Mutating a minibinder against the transcriptional regulator HmrR

Target, HTH-type transcriptional regulator HmrR from Actinomycetes: MRIGELASRAGVSVRSVRYYEEQGLLTSTRSPSGQRHYTDGEVERVAFIQRMYTAGLSSRTIVELMPCIDAPSEETSDAALERMALERERLSAHIGDLLRTRDTLDALMATARAHQQRMRAAGAGSDWQPPASCRPQPLSSADRSGRSGGQGVRAPW

Starting binder, 67 residues: QKMSVKEIKKRISKLKEILEIFLKKYEEAGGKGNEKKYKEKFEELLEILEELKEEVEEELEEPEEEQ

Structure prediction before any mutation:
Amino acid sequence: MRIGELASRAGVSVRSVRYYEEQGLLTSTRSPSGQRHYTDGEVERVAFIQRMYTAGLSSRTIVELMPCIDAPSEETSDAALERMALERERLSAHIGDLLRTRDTLDALMATARAHQQRMRAAGAGSDWQPPASCRPQPLSSADRSGRSGGQGVRAPW
Amino acid sequence: QKMSVKEIKKRISKLKEILEIFLKKYEEAGGKGNEKKYKEKFEELLEILEELKEEVEEELEEPEEEQ
Repeated sequence: MRIGELASRAGVSVRSVRYYEEQGLLTSTRSPSGQRHYTDGEVERVAFIQRMYTAGLSSRTIVELMPCIDAPSEETSDAALERMALERERLSAHIGDLLRTRDTLDALMATARAHQQRMRAAGAGSDWQPPASCRPQPLSSADRSGRSGGQGVRAPW
Repeated sequence: QKMSVKEIKKRISKLKEILEIFLKKYEEAGGKGNEKKYKEKFEELLEILEELKEEVEEELEEPEEEQ
């Protein structure tokens, strides 16, 4: 099949297919007329490459992982497991950052509510509310000691 | 790069799919007596990813009905 049909069947753009070829992730053969030709196996390969990019993997990482598909072995499986464990660690770090951000914003909101309550009790007559740009992320006990602490998935703002 | 909670969940799900494909390919190549060992290794990492996804849902995401 030609590149247009490959892209259509794999659910990607023609530009993506050419990009994957430039990255060394995909190869074509030439017909007797010199046109690029792809097989049905390349449809599945292109769809898989797209899944890897969607998972946030770099072209370099994808190149390193393709041997687990092309030449499955103990060595290539060990390499794939190691790389996937590293990606899991990266996601865990992002989650940790979000939890710490939520804790900070929840602490700021608690301070704001305390000030508002004191201003109303003192008869000052003004209500303070945080700017919308300061809305918190979900709360975390950051140390993974528990999920109490307010903001989690149940914190209305 | 700052990612949304939705994007993090999507990436976890995609990494799990990729791991399942890697395991399938290893098994199809005839795993040669170590198939059980590698199945266990892949399954352990899949479980770790599921636990990570559950943490996101419990700690960072509101239930959809509260949206």

The site is mostly helical and runs from target Phe48 to Arg102. Binder helix 1 lies across target Phe48, Met52, Ala55 and Ile69, while helix 2 follows the target from Glu74 and Asp78 past Leu81, Met84 and Ile95 to Arg102. All structures and binding changes here are computed, not measured. Each mutant is made from, and compared with, the reference: the best design so far, initially the starting binder. Mutations are always in the binder.

1. Glu7Gln/Arg11Ile/Glu55Gly likely makes the binder much looser than the reference. Binder Arg11 lies against target Ala55, Gly56 and Leu91, of which the shorter Ile11 reaches only Leu91. Positions 7 and 55 give up their faint contacts, and binder Lys41 loses its salt bridge to target Asp78. Lost reach at 11 may be responsible, as may a helix-loosening glycine in helix 2.

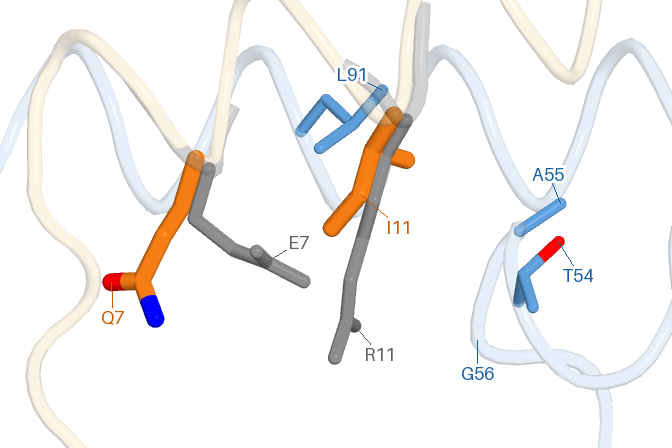
Arg11Ile and Glu7Gln near target Thr54, Ala55, Gly56 and Leu91, with old side chains gray, new ones orange and target residues blue. The close-ups each come from a single predicted structure, whose polar contacts are dashed; some don't hold up in repeat predictions, and the text doesn't count them.

2. With Val5Leu/Leu49Ile in place, predicted binding is far weaker than for the reference. Binder Leu5 sits more firmly against target Leu98 than valine does, and Ile49 still meets target Arg88. Farther off, binder Phe22 leaves target Phe48, and binder Tyr26 trades target Ser73 and Glu74 for a hydrogen bond to Ser77. The contacts at the mutated positions do not explain so large a drop.

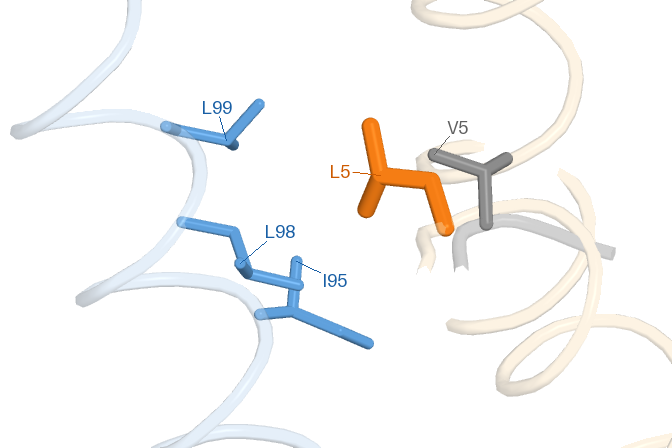
Val5Leu beside target Ile95, Leu98 and Leu99.

3. The Met3Leu/Lys32Gly mutant is predicted to bind more strongly than the reference. Binder Leu3 rests on target His94, as methionine does, and loop position 32 has no lasting partner before or after. Binder Lys25 gains target Pro72. A less flexible side chain at 3 or an easier turn through glycine could help, but the contacts do not settle it. This mutant becomes the reference.

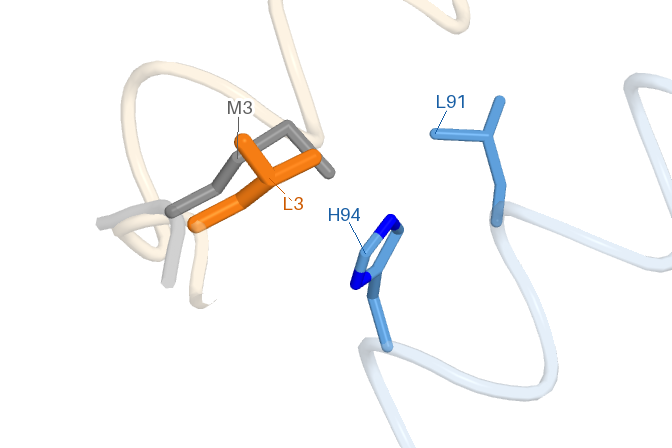
Met3Leu beside target Leu91 and His94.

4. Ile21Leu/Phe22Ala/Tyr26Phe likely leaves the binder neither tighter nor looser than the reference. The ring of binder Phe22 spans target Phe48, Leu65, Cys68, Ile69 and Ala80, whereas Ala22 keeps only Cys68. Binder Leu21 adds target Ile69 to its Phe48 contact, and Phe26 stays on target Ser73 and Glu74. Leucine may partly cover the vacated hydrophobic surface. None of these mutations is kept.

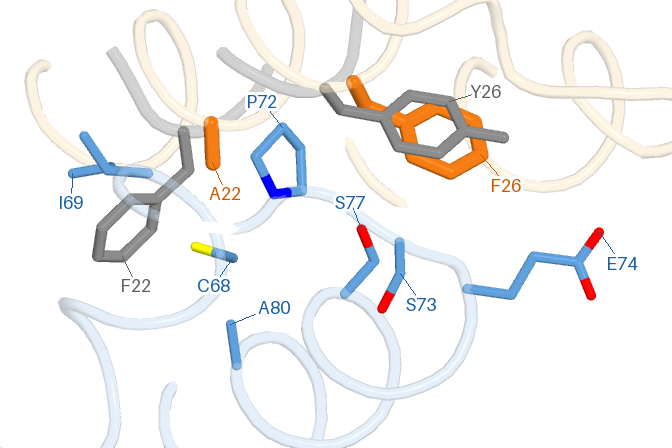
Phe22Ala and Tyr26Phe with target Cys68, Ile69, Ser73, Glu74 and Ala80.

5. With Arg11Phe/Phe42Val in place, modelled binding is far weaker than for the reference. Binder Arg11 normally meets target Ala55, Gly56 and Leu91, and binder Phe42 covers target Ser77 and Leu81. The model cannot place this mutant reliably, so its new contacts are unknown. Both helices change at the interface, and either could be the cause.

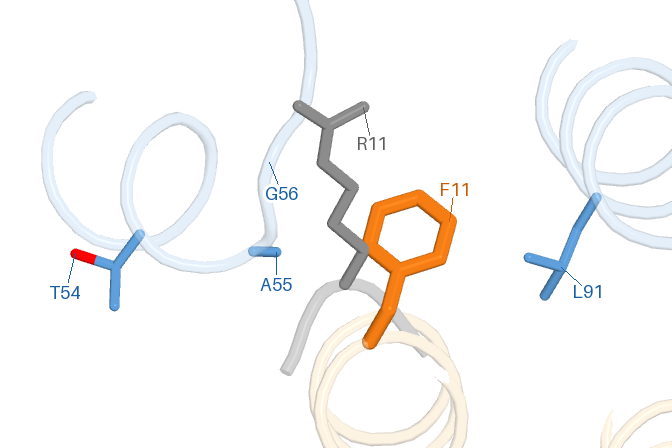
Arg11Phe near target Thr54, Ala55, Gly56 and Leu91.

6. The Lys10Arg/Leu19Gln/Lys25Gln mutant is expected to bind much less strongly than the reference. It docks in a different way. Binder position 10 leaves target Thr54, position 25 leaves target Ile69 and Pro72, and position 19 moves from target Met84 to Thr111 and Ala112. A polar amide plausibly suits the Met84 surface less than leucine does, though its effect is not isolated.

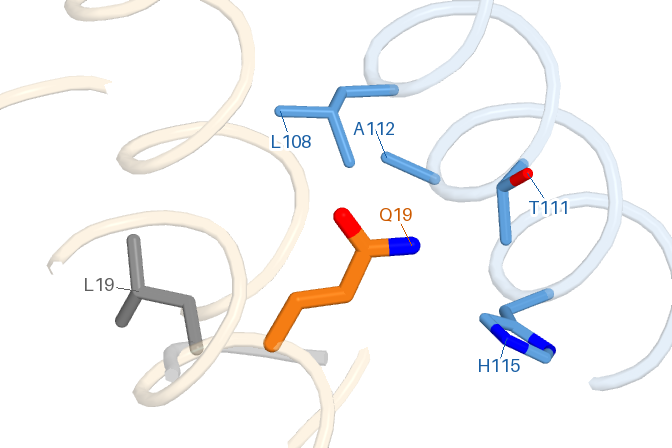
Leu19Gln near target Leu108, Thr111, Ala112 and His115, with the old binder laid onto the new pose.

7. Glu7Val/Val56Ala likely makes the binder neither tighter nor looser than the reference. Binder Glu7 only grazes target Thr54, so little is lost when Val7 lets go. On helix 2, Ala56 still reaches target Ile95, suggesting that a methyl group is enough there. The reference is unchanged.

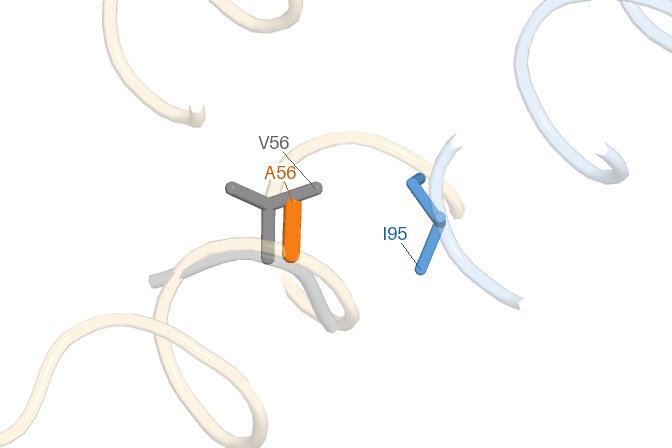
Val56Ala beside target Ile95.

8. With Lys14Ile/Tyr26Phe/Ile48Glu in place, predicted binding is stronger than for the reference. Binder Ile14 keeps lysine's partners, target Arg51, Thr54 and Ala55, and Phe26 stays on target Ser73 and Glu74. Binder Glu48 only brushes target Arg88, where isoleucine sits closer, and binder Leu15 moves from target Ala55 to Leu57. Removing a positive charge beside Arg51 and adding a negative one near Arg88 may both help, but neither is tested alone. This mutant becomes the reference.

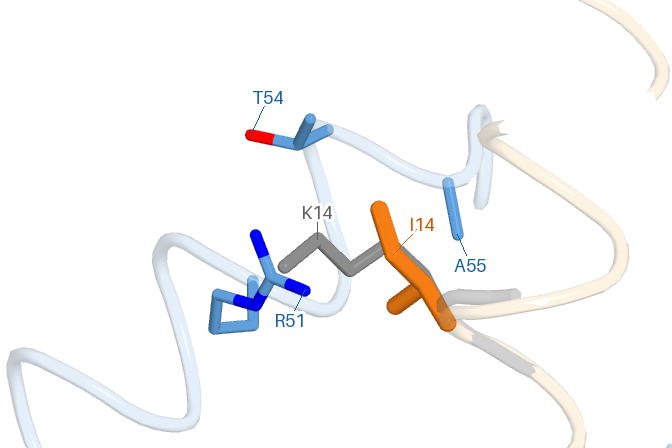
Lys14Ile with target Arg51, Thr54 and Ala55.

9. The Ile18Met/Phe26Tyr mutant is predicted to bind far less strongly than the reference. Binder Ile18 sits among target Phe48, Met52 and Met84, while Met18 exchanges Met84 for Leu65. The binder shifts: Tyr26 merely skims the target around Ser73, and binder Ile14 loses target Thr54 and Ala55. Since earlier references accommodate Tyr26, the longer, more flexible methionine is the likelier cause.

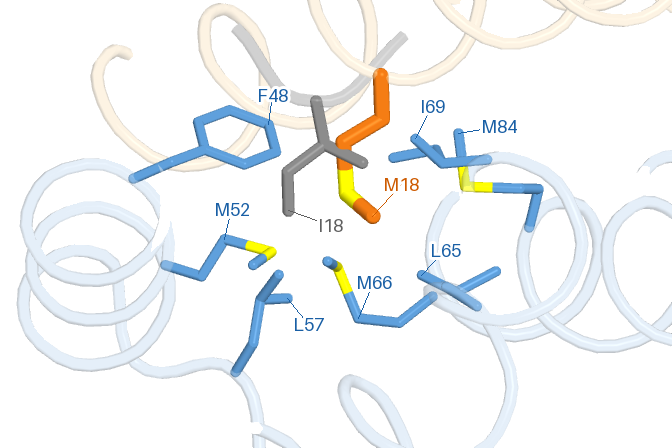
Ile18Met among target Phe48, Met52, Leu65 and Met84.

10. Leu3Ile/Phe26Tyr likely leaves the binder about as tight as the reference. Binder Ile3 keeps target His94, and Tyr26 keeps target Ser73 and Glu74. The hydroxyl appears to matter little, which strengthens the suspicion of Met18 in mutant 9. Neither mutation is carried forward.

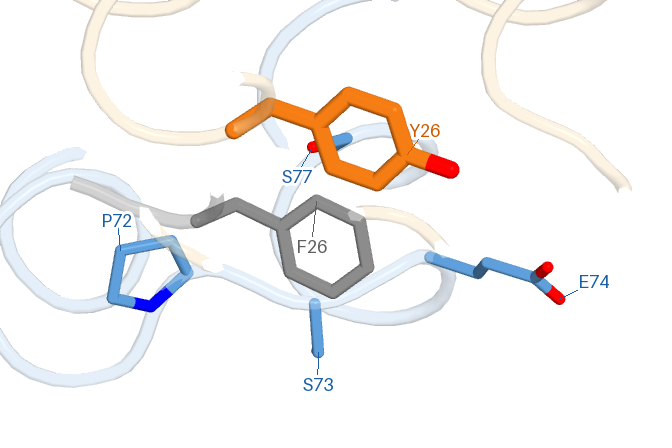
Phe26Tyr with target Pro72, Ser73, Glu74 and Ser77.

11. With Asn34Ala/Leu49Met in place, computed binding is about the same as for the reference. Binder Ala34 still touches target Glu74 but lacks asparagine's hydrogen bond. Binder Met49 stays against target Arg88, which binder Glu48 now engages more closely, including through a backbone hydrogen bond. The loop's hydrogen bond may be dispensable, or this gain may offset it. The reference stays.

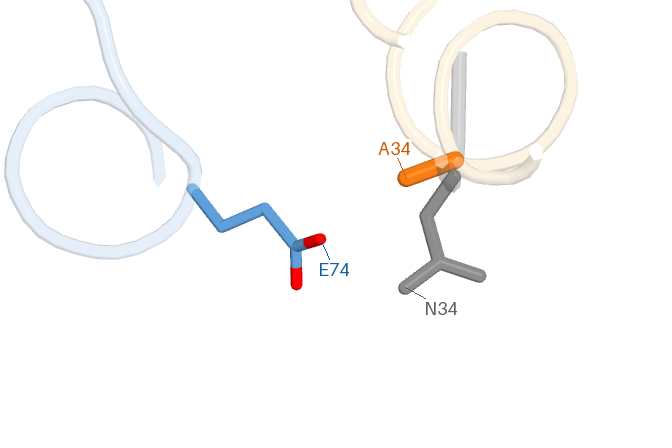
Asn34Ala beside target Glu74.

12. The Glu7Arg/Arg11Lys/Leu60Ile mutant is expected to bind less strongly than the reference. Binder Lys11 keeps target Leu91, swaps Ala55 for Leu57 and forms a salt bridge with Glu87. Binder Arg7 only grazes target Ala55, and Ile60 retains target Leu98 and Leu99. Meanwhile binder Leu3 loses target His94, and binder Lys10 and Ile14 lose target Thr54. The new ion pair seems not to repay this rearrangement.

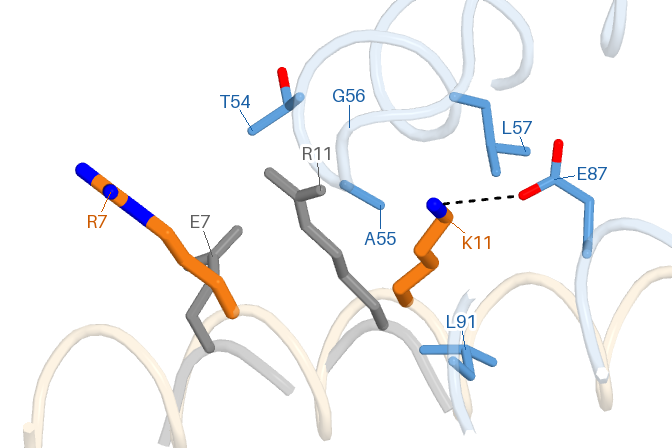
Arg11Lys and Glu7Arg near target Thr54, Ala55, Leu57, Glu87 and Leu91.

13. Leu45Met/Val56Ala likely makes the binder neither tighter nor looser than the reference. Binder Met45 keeps leucine's partners, target Met84 and Ala85, and extends to Leu81. Binder Ala56 again holds target Ile95. Either hydrophobic side chain appears adequate at 45, and the reference is retained.

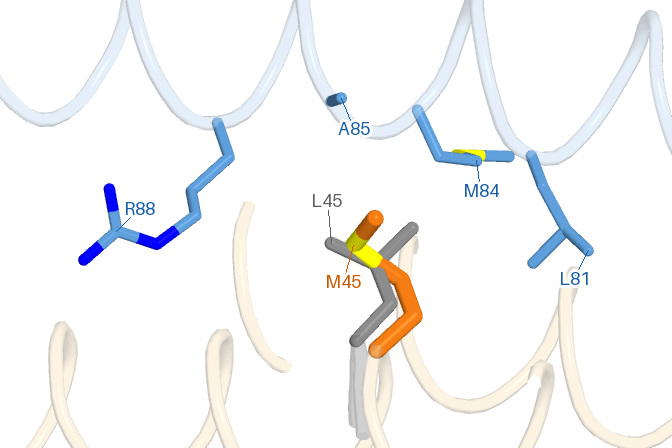
Leu45Met with target Leu81, Met84, Ala85 and Arg88.

14. With Arg11Tyr/Leu45Gly in place, predicted binding is weaker than for the reference. Binder Tyr11 gives up target Ala55 but lies against Gly56, Leu57, Glu87 and Leu91, and hydrogen bonds to Glu87 and Arg90. Binder Gly45 loses target Met84 and Ala85 entirely. Emptying that hydrophobic position, and perhaps destabilizing helix 2, could outweigh anything tyrosine adds.

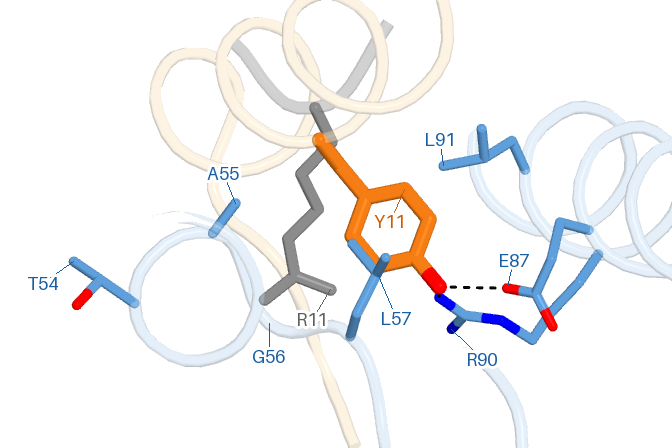
Arg11Tyr with target Gly56, Leu57, Glu87, Arg90 and Leu91.

15. The Lys10His/Glu17Asp/Phe22His mutant is modelled as binding less strongly than the reference. Binder His10 adds target Ala55 to Thr54, and Asp17 preserves the salt bridge to target Arg51. Binder His22 keeps target Cys68 and Ile69 but loses Phe48, Leu65 and Ala80. Alanine is tolerated here in mutant 4, so lost size alone is a doubtful explanation. A polar ring in a hydrophobic patch, without Leu21 alongside, may be the problem.

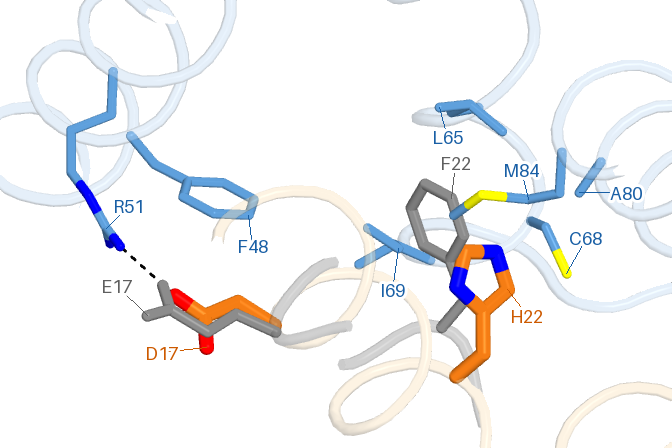
Phe22His and Glu17Asp with target Phe48, Arg51, Leu65, Cys68 and Ile69.

16. Gly32Ala/Tyr38Glu/Glu59Lys likely leaves the binder about as tight as the reference. Binder Ala32 loses a faint contact with target Glu74. Binder Glu38 brings a negative charge close to target Glu74 and Asp78, and a backbone hydrogen bond with Asp78 replaces the bond tyrosine makes. Binder Lys59 loses the salt bridge to target Arg102 but keeps a backbone hydrogen bond. The contacts do not explain why these charge changes cost so little. None is kept.

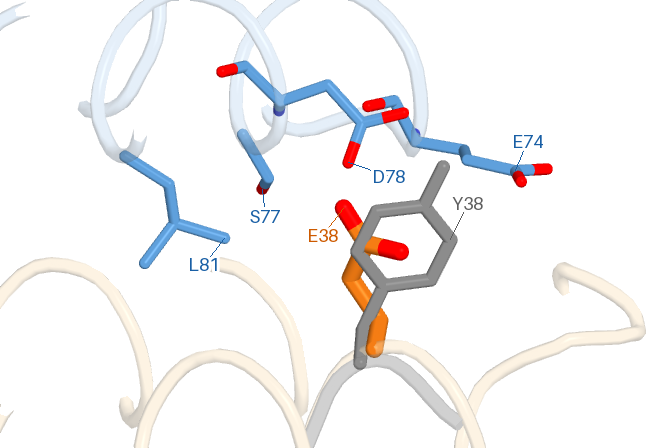
Tyr38Glu near target Glu74, Ser77, Asp78 and Leu81.

17. With Leu3Asp/Gly33Ala/Phe42Leu in place, expected binding is weaker than for the reference. Binder Asp3 leaves target His94, Ala33 no longer brushes target Glu74, and Leu42 keeps target Leu81 but not Ser77. Binder Tyr38 also loses its hydrogen bond to target Asp78. Both the lost hydrophobic contact at 3 and the smaller side chain at 42 may contribute.

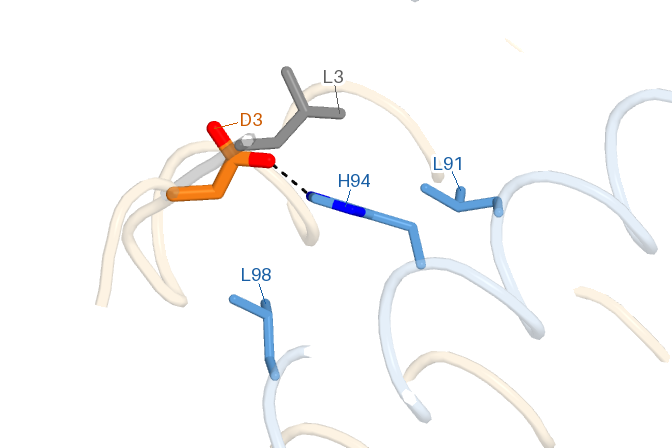
Leu3Asp near target Leu91, His94 and Leu98.

18. The Ile8His/Phe26Leu mutant is predicted to bind less strongly than the reference. Binder His8 keeps target Ile95 but loses His94, as does binder Leu3. Binder Leu26 leaves target Ser73 and Glu74 and only skims Pro72 and Ser77. Contact thins at both ends of helix 1, suggesting a preference for a hydrophobic residue at 8, a ring at 26, or both.

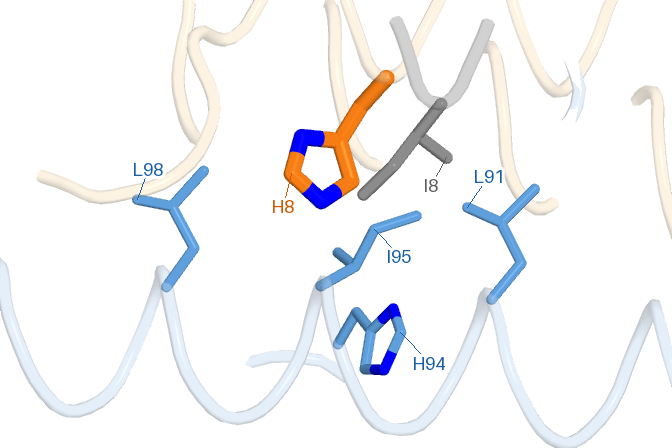
Ile8His with target Leu91, His94, Ile95 and Leu98.

The best design overall is mutant 8, which carries Met3Leu/Lys14Ile/Tyr26Phe/Lys32Gly/Ile48Glu. It is predicted to bind more strongly than the starting binder, and its interface is modelled with confidence.

Final binder: QKLSVKEIKKRISILKEILEIFLKKFEEAGGGGNEKKYKEKFEELLEELEELKEEVEEELEEPEEEQ

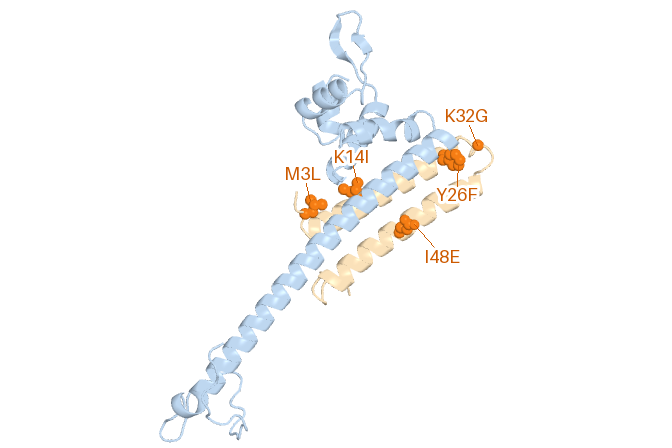
The whole final complex, with the target pale blue, the binder pale orange and side chains that differ from the start as orange spheres.

The predictions favor a largely hydrophobic face across both binder helices, although every mutant combines changes, so single-position preferences are inferences. On helix 1, binder Ile18 and Leu19 cover target Phe48, Met52 and Met84, with Leu15 also on Met84 and Ile14 beside Arg51. Binder Leu3 and Ile8 meet target His94, and isoleucine also serves at 3. Binder position 26 takes either Phe or Tyr against target Ser73 and Glu74. Binder Phe22 fills the patch around target Cys68 and Ile69, though alanine passes in the company of Leu21 and Phe26.

On helix 2, the predictions favor Phe42 against target Ser77 and Leu81, Leu or Met at 45 against Met84, and Leu or Met at 49 against Arg88. A small side chain suffices at 56, beside target Ile95.

Among the binder's polar residues, Arg11 is the safest to keep, since every replacement occurs in a mutant with weaker predicted binding. The final design also pairs binder Glu17 with target Arg51 and binder Lys41 with target Asp78, while the polar side chains at binder 34, 38 and 59 appear replaceable. The changes to avoid, judging by the mutants that contain them, are polar residues at binder 3, 8, 19 and 22, methionine at 18, smaller side chains at 26 and 42, and glycine within helix 2.